A 67-residue helical minibinder on a Bacteroidota mRNA interferase

The binder covers a mostly greasy patch of its target, an mRNA interferase from Bacteroidota. Leucines from two helices and a connecting loop supply much of this surface, with a strand along one side. Between the greasy side chains lie polar spots: a serine, a threonine, glutamines and exposed backbone, all able to hydrogen-bond. Enzymes of this family cut messenger RNA. Each effect reported here comes from how a structure prediction model scores the interface, so structures and outcomes alike are computed, not measured.

Target sequence: MVTKPFEIYLANLNQKKGHEVGKTRPVVVVHSQLIEGLLTTSMICPITTQLSSATLLRVHIPFQDAATTGLSGPSDVIVDQIRSIDNQRLIKKLGELPSAQAEQLQKNLQTILAV

Starting design: SDEEAFKEFLKLFSRFNADDDADERRRLARELVRRALRLARTTKSPDIFLAALHFAVVMVDYLEANA

Backbone model:
Amino acid sequence: MVTKPFEIYLANLNQKKGHEVGKTRPVVVVHSQLIEGLLTTSMICPITTQLSSATLLRVHIPFQDAATTGLSGPSDVIVDQIRSIDNQRLIKKLGELPSAQAEQLQKNLQTILAV
Amino acid sequence: SDEEAFKEFLKLFSRFNADDDADERRRLARELVRRALRLARTTKSPDIFLAALHFAVVMVDYLEANA
């Protein structure tokens, strides 16, 4: 499976274990287009419906974009929980971030990670 | 330039993928981490920054799994 930047997927975020069903949540892919086809993992940020007023650690996705994002309600991208996951954990594509939120997410990531 | 440094990085990554020797793969992975972190600290390109960070995470994961 080849992911593209800022696509939104349903993903299994728990490690494979014999005793626990993995939890699934929406995630946004945040890797560079420069690595397309080169790696079998994706950098992702989880998405939550538990909204926050934090400006740097969250990117808000309004519900009006649901046709594009595939999300069921207003949501936040949790920027500081960025991590790498195996592409096999990506279950299905839900949609993609609109360009304004994608630009904001990239800006927030650069600010947080450049420290 | 950042683009030239990234192209050299990708050549090294290709060598890592092609090598079957465990000691050499670990050596190449450590060099890839070092170069990726240098790129991430110095680049002005958002695309190269994210790519470098991604490779650094992947190579660190490899080193931890193959210590």
């Amino acid at each position: 499976m080849v992911t593209k930047p800022f696509e939104i997927y349903l993903a299994n975020l728990n490690q494979k274990k014999g005793h626990e069903v993995g939890k699934t949540r929406p995630v946004v892919v945040v890797h560079s287009q420069l690595i397309e086809g080169l790696l079998t993992t994706s950098m992702i940020c989880p998405i939550t419906t538990q909204l926050s007023s934090a400006t740097l650690l969250r990117v808000h996705i309004p519900f009006q974009d649901a046709a594009t994002t595939g999300l069921s309600g207003p949501s936040d991208v949790i920027v500081d929980q960025i991590r790498s996951i195996d592409n096999q954990r990506l279950i299905k594509k839900l949609g993609e971030l609109p360009s304004a939120q994608a630009e904001q997410l990239q800006k927030n990531l650069q600010t947080i990670l450049a420290v | 330039s950042d683009e030239e440094a990234f192209k050299e990085f990708l050549k090294l990554f290709s060598r890592f993928n092609a090598d079957d020797d465990a000691d050499e793969r670990r050596r190449l992975a450590r060099e890839l981490v070092r170069r990726a972190l240098r790129l991430a600290r110095t680049t002005k390109s958002p695309d190269i920054f994210l790519a470098a960070l991604h490779f650094a995470v992947v190579m660190v994961d490899y080193l931890e799994a193959n210590a």

The starting binder meets the target mainly through its third helix. There, binder H54 contacted target H31, I35, L39, S42 and M43 and hydrogen-bonded to T41, while binder F55 sat against target I35, L38 and L39. Binder F6 and F13, on the first helix, added contacts to target L34 and L39. Variants were made one after another, each from the running best, which at first was this design.

The first variant carried D47→E, near the start of the binder's third helix. The mutation is predicted to be neutral, and the starting design was kept. D47 made a backbone hydrogen bond to target S32 and touched L34. E47 kept both, and its side chain added hydrogen bonds to S32 and to the backbone of Q33. Why these brought no predicted gain is not clear from the contacts.

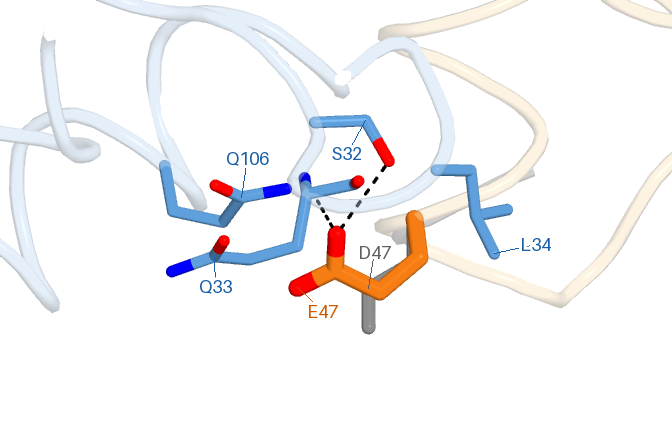
D47→E on the binder, with the old side chain gray, the new one orange and target residues S32, Q33, L34 and Q106 blue. Dashes in these pictures mark polar contacts in a single prediction; the text counts only contacts that most of the models share.

The next variant paired I48→Q with F49→T, also on the third helix. Together they are predicted to be neutral, so the running best did not change. Q48 rested on target L34, which I48 had only grazed. T49 gave up F49's contact with target Q110 for a slight touch on L113. Gains and losses may have offset each other, but the pair cannot be separated.

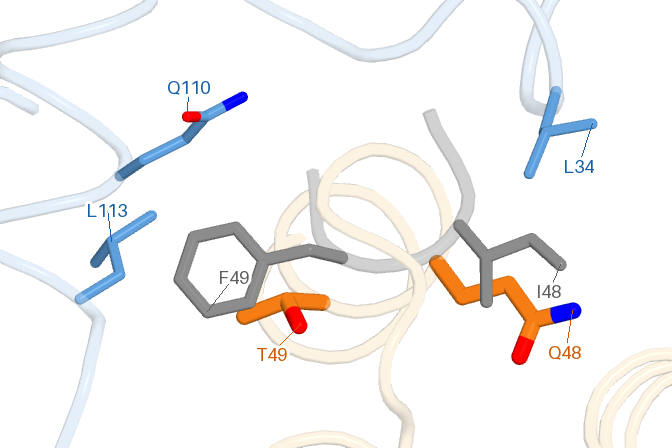
I48→Q and F49→T on the binder, with target residues L34, Q110 and L113.

H54→Q came next, at the middle of the third helix. It is predicted to weaken binding, and the starting design remained the running best. H54 had touched five target residues and hydrogen-bonded to both the side chain and the backbone of T41. The model could not place Q54 reliably. Glutamine is polar but has no ring, which may be part of the loss.

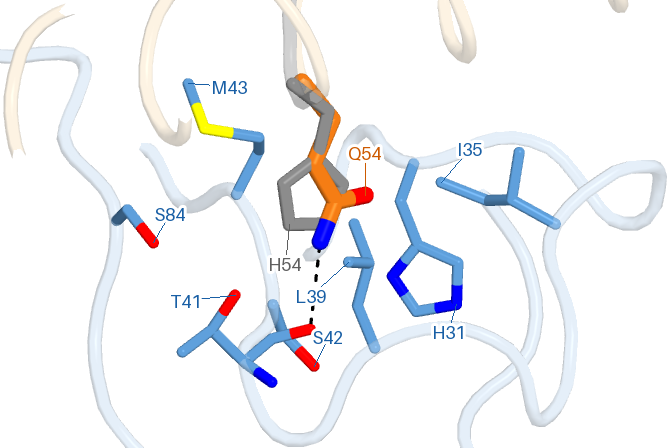
H54→Q on the binder, with target residues H31, I35, L39, T41, S42, M43 and S84.

In another variant the mutation was D47→Y. This one is predicted to be deleterious and was set aside. The acidic side chain beside target S32 and L34 became a large aromatic one, and the model gave no dependable position for it. Tyrosine's bulk is a plausible cause, since the similar acid glutamate had been tolerated here.

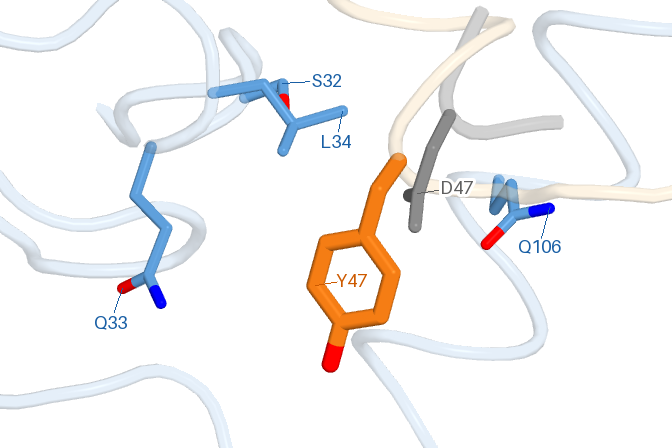
D47→Y on the binder, with target residues S32, Q33, L34 and Q106.

H54→F returned to the histidine facing target T41. It too is predicted to weaken binding, leaving the starting design in place. Phenylalanine keeps an aromatic ring but cannot form the hydrogen bonds to T41 that H54 made, a likely reason for the drop. The placement of F54 was itself uncertain.

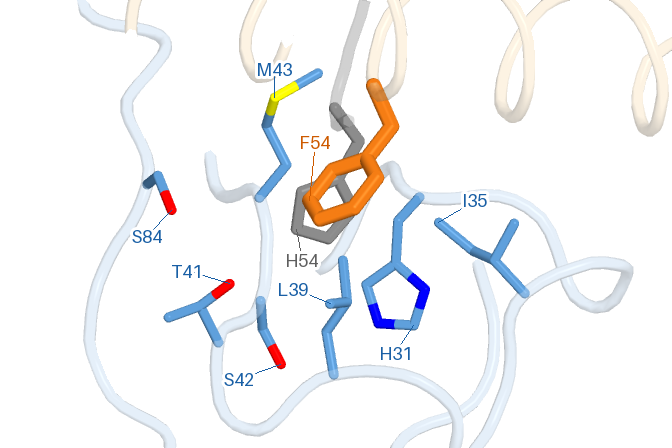
H54→F on the binder, with target residues H31, I35, L39, T41, S42, M43 and S84.

V57→L lies one turn further along the third helix. The mutation is predicted to be strongly beneficial, and it was carried forward as the running best. V57 touched target M43; L57 kept that contact and also reached R83. Leucine's larger greasy side chain probably covers more of this strand. Nearby, binder I48 now rested on L34 and L50 on M43, though L50 lost S32 and H54 lost H31.

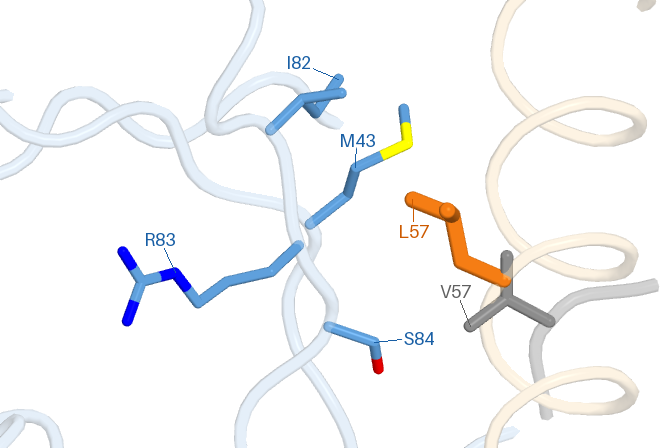
V57→L on the binder, with target residues M43, I82, R83 and S84.

With L57 in place, a variant combined F13→Y on the first helix with L50→F on the third. The pair is predicted to be deleterious, so the V57→L design stood. Y13 grazed target L38 and L39 just as F13 had. F50 held L50's contacts with V30, M43 and Q106 and added F6. The contacts do not explain the decline, and neither mutation can be singled out.

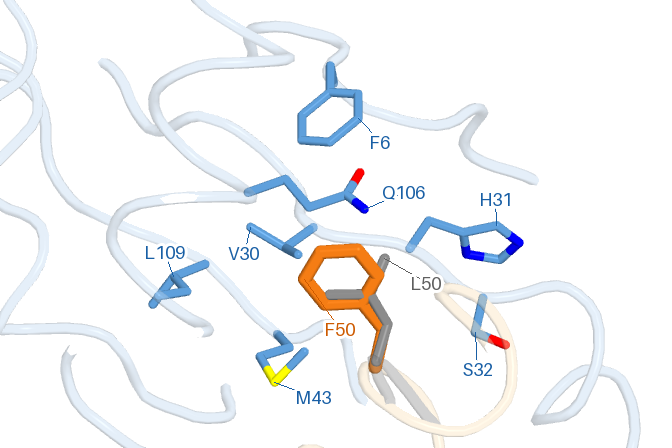
L50→F on the binder, with target residues F6, V30, H31, S32, M43, Q106 and L109.

D47→E was then tried again, this time together with L50→R. The combination is predicted to strengthen binding, and both mutations joined V57→L in the running best. E47 again hydrogen-bonded through its side chain to target S32 and the backbone of Q33. R50 exchanged L50's contact with M43 for one with F6, kept V30, and hydrogen-bonded to Q106 and the backbone of H31. Arginine's long polar side chain probably suits this mixed spot, but L50→R was not tested alone.

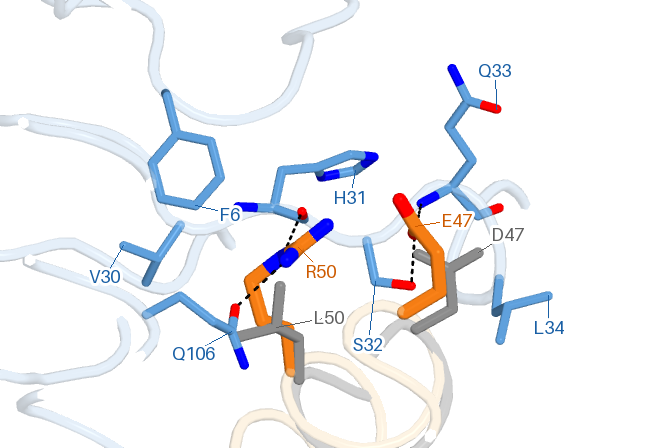
D47→E and L50→R on the binder, with target residues F6, V30, H31, S32, Q33, L34 and Q106.

A double variant followed, F6→L on the first helix and F49→S on the third. Its predicted effect is strongly deleterious, and the running best was unchanged. L6 had no lasting contact with the target, whereas F6 had rested on L34. S49 swapped F49's contacts with L109, Q110 and L113 for one hydrogen bond to Q110. Loss of aromatic surface at both places may matter, but the pair leaves their shares unknown.

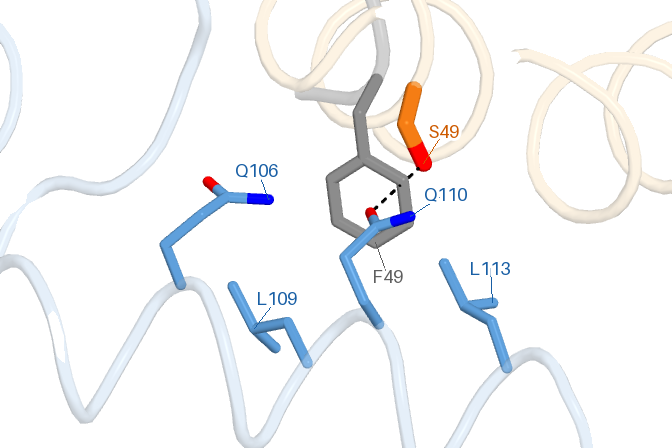
F49→S on the binder, with target residues Q106, L109, Q110 and L113.

R50→V and H54→Y were made together on the third helix. The variant is predicted to bind far more weakly and was not kept. Neither new side chain was placed with confidence. Valine cannot replace the hydrogen bonds R50 made to target Q106 and the backbone of H31, which may have contributed. How much came from Y54 cannot be told.

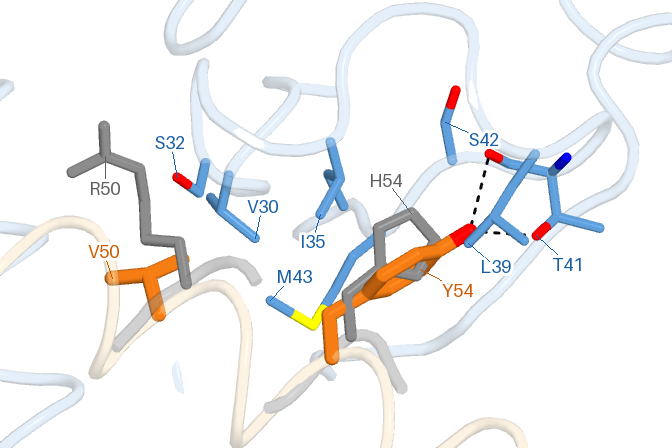
R50→V and H54→Y on the binder, with target residues V30, S32, I35, L39, T41, S42 and M43.

Another pair was I48→K with A51→P, two positions that both rested on target L34. Together they are predicted to be strongly deleterious, and the running best held. K48 found no stable partner on the target, and P51 touched H31 instead of L34. Binder F6 also lost L34, and E47 lost its bond to the backbone of Q33. Proline generally disturbs the middle of a helix, a likely contributor, though the charge at 48 may count as well.

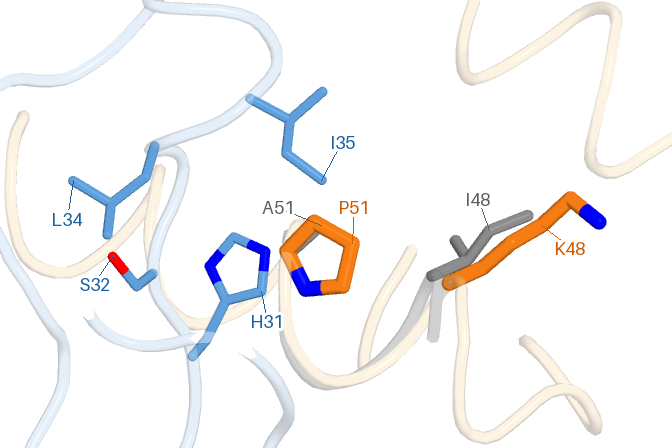
I48→K and A51→P on the binder, with target residues H31, S32, L34 and I35.

P46→S and L53→I were combined in the next variant. They are predicted to weaken binding, and the earlier design was retained. At the mutated sites contact grew: S46 settled on target Q106, and I53 added L113 to M43. Elsewhere, binder R41 lost its contact and hydrogen bond at L113, and E47 lost its bond to the backbone of Q33. Those losses may explain the result, without showing which mutation caused them.

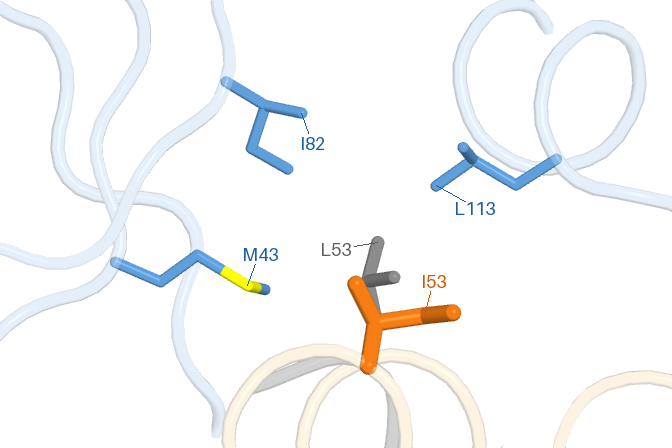
L53→I on the binder, with target residues M43, I82 and L113.

R50→Y tested the arginine position by itself. The mutation is predicted to be strongly deleterious, so R50 stayed. Y50 touched more of the target, namely F6, V30, S32, M43 and Q106, but formed none of R50's hydrogen bonds to Q106 and the backbone of H31. Losing those bonds probably outweighed the added aromatic contact.

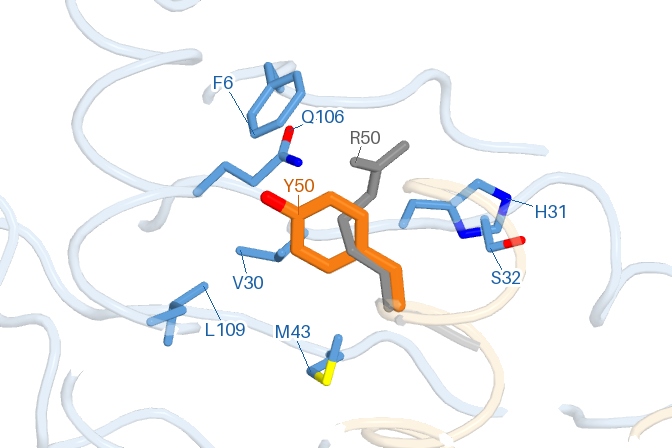
R50→Y on the binder, with target residues F6, V30, H31, S32, M43, Q106 and L109.

F49→S was next made without any companion. Alone, it is predicted to weaken binding greatly, and the running best kept its phenylalanine. F49 had rested on target L109, Q110 and L113; S49 only brushed L113. Serine is small and polar, a poor substitute for a large ring beside two leucines. Binder E47 also lost its bond to the backbone of Q33.

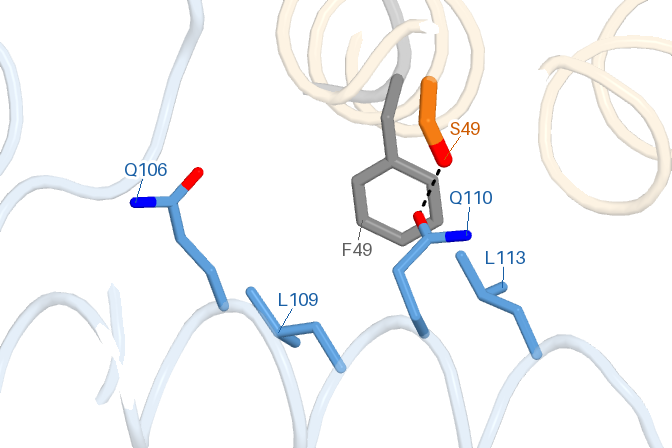
F49→S on the binder, with target residues Q106, L109, Q110 and L113.

A51→V enlarged a small side chain facing target L34. It is predicted to be strongly deleterious and was dropped. V51 kept L34 and gained I35, yet neighbors suffered: binder F6 lost L34, L10 lost L38, and E47 lost its backbone hydrogen bond to S32. The extra bulk may fit poorly here.

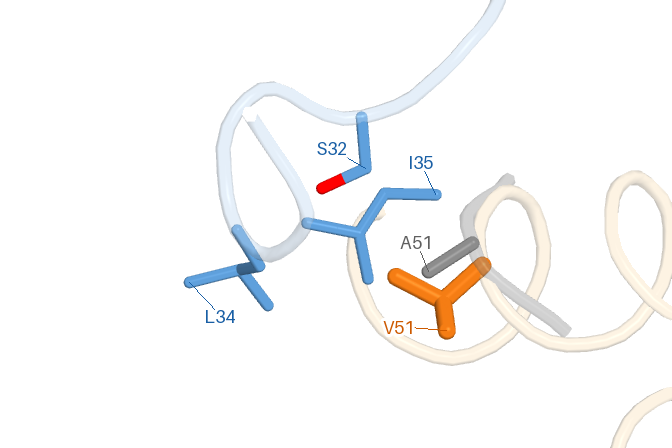
A51→V on the binder, with target residues S32, L34 and I35.

F55→E placed a negative charge among target leucines. The predicted effect is strongly deleterious, and F55 was retained. Of F55's contacts with I35, L38 and L39, E55 kept only L39, and binder L10 and V58 lost their contacts with L38 and L39. A charged side chain is likely a poor match for so greasy a surface.

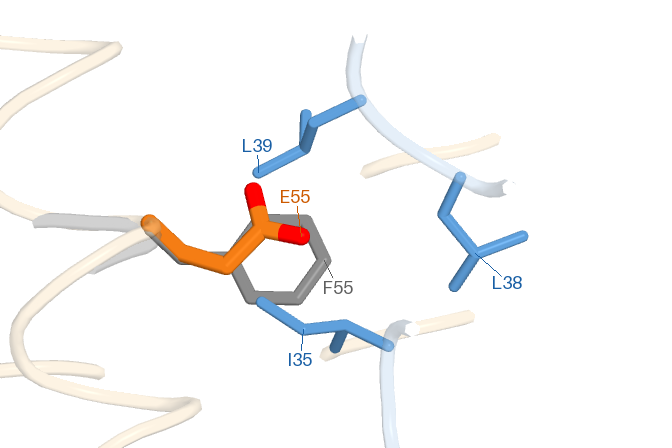
F55→E on the binder, with target residues I35, L38 and L39.

L53→I appeared again, now paired with F55→K. This variant is predicted to be far weaker than the running best, which stayed as it was. Neither I53 nor K55 had a reliable position. Lysine, like glutamate, brings charge to the greasy surface around I35, L38 and L39, which may explain part of the loss; the share due to I53 is unknown.

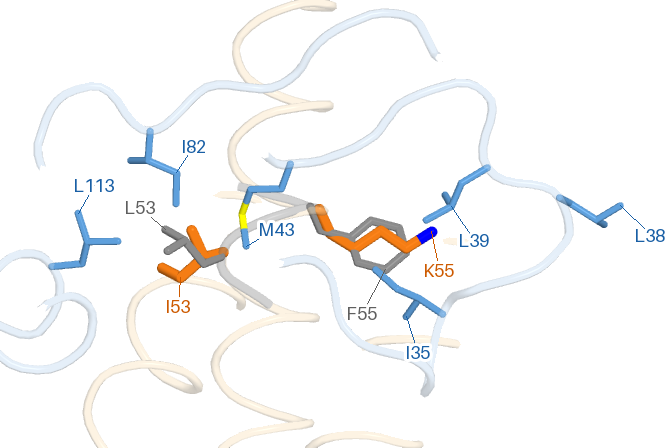
L53→I and F55→K on the binder, with target residues I35, L38, L39, M43, I82 and L113.

The overall best is therefore the starting design with D47→E, L50→R and V57→L, predicted to be far better than the start.

Final design: SDEEAFKEFLKLFSRFNADDDADERRRLARELVRRALRLARTTKSPEIFRAALHFALVMVDYLEANA

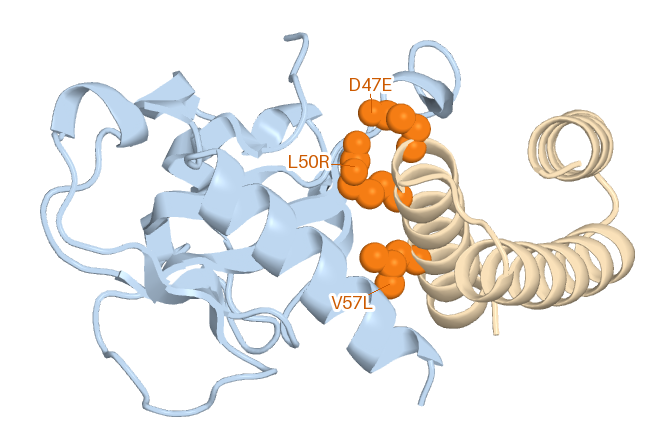
The whole final complex, target pale blue and binder pale orange, with the side chains that differ from the start as orange spheres.

For this target, the predictions favor a third helix that is greasy where it meets leucines and polar where it meets hydrogen-bonding partners. Position 55 wants a large aromatic side chain against target I35, L38 and L39; glutamate failed there alone, and lysine failed in a pair. Position 49 favors phenylalanine against L109, Q110 and L113. Threonine passed there, alongside I48→Q, only in the starting design, where F49 touched less of the target.

Position 54 favors histidine, which combines a ring with hydrogen bonds to T41. Glutamine and phenylalanine each fell short alone, and tyrosine did so in a pair. Position 57 favors leucine over valine, against M43 and R83. Position 50 appears to suit arginine, which reaches Q106 and the backbone of H31; tyrosine was much worse, while the valine and phenylalanine results came from pairs. At position 47 a short acid is favored and tyrosine is not, with glutamate no better than aspartate when tested alone.

Position 51 should stay small, since even valine was costly. Swaps at 6, 48 and 53 were tried only in combination, so their separate effects remain open. The main things to avoid are charge facing the leucines, extra bulk at 51, and trading hydrogen bonds at 50 or 54 for greasy contact alone.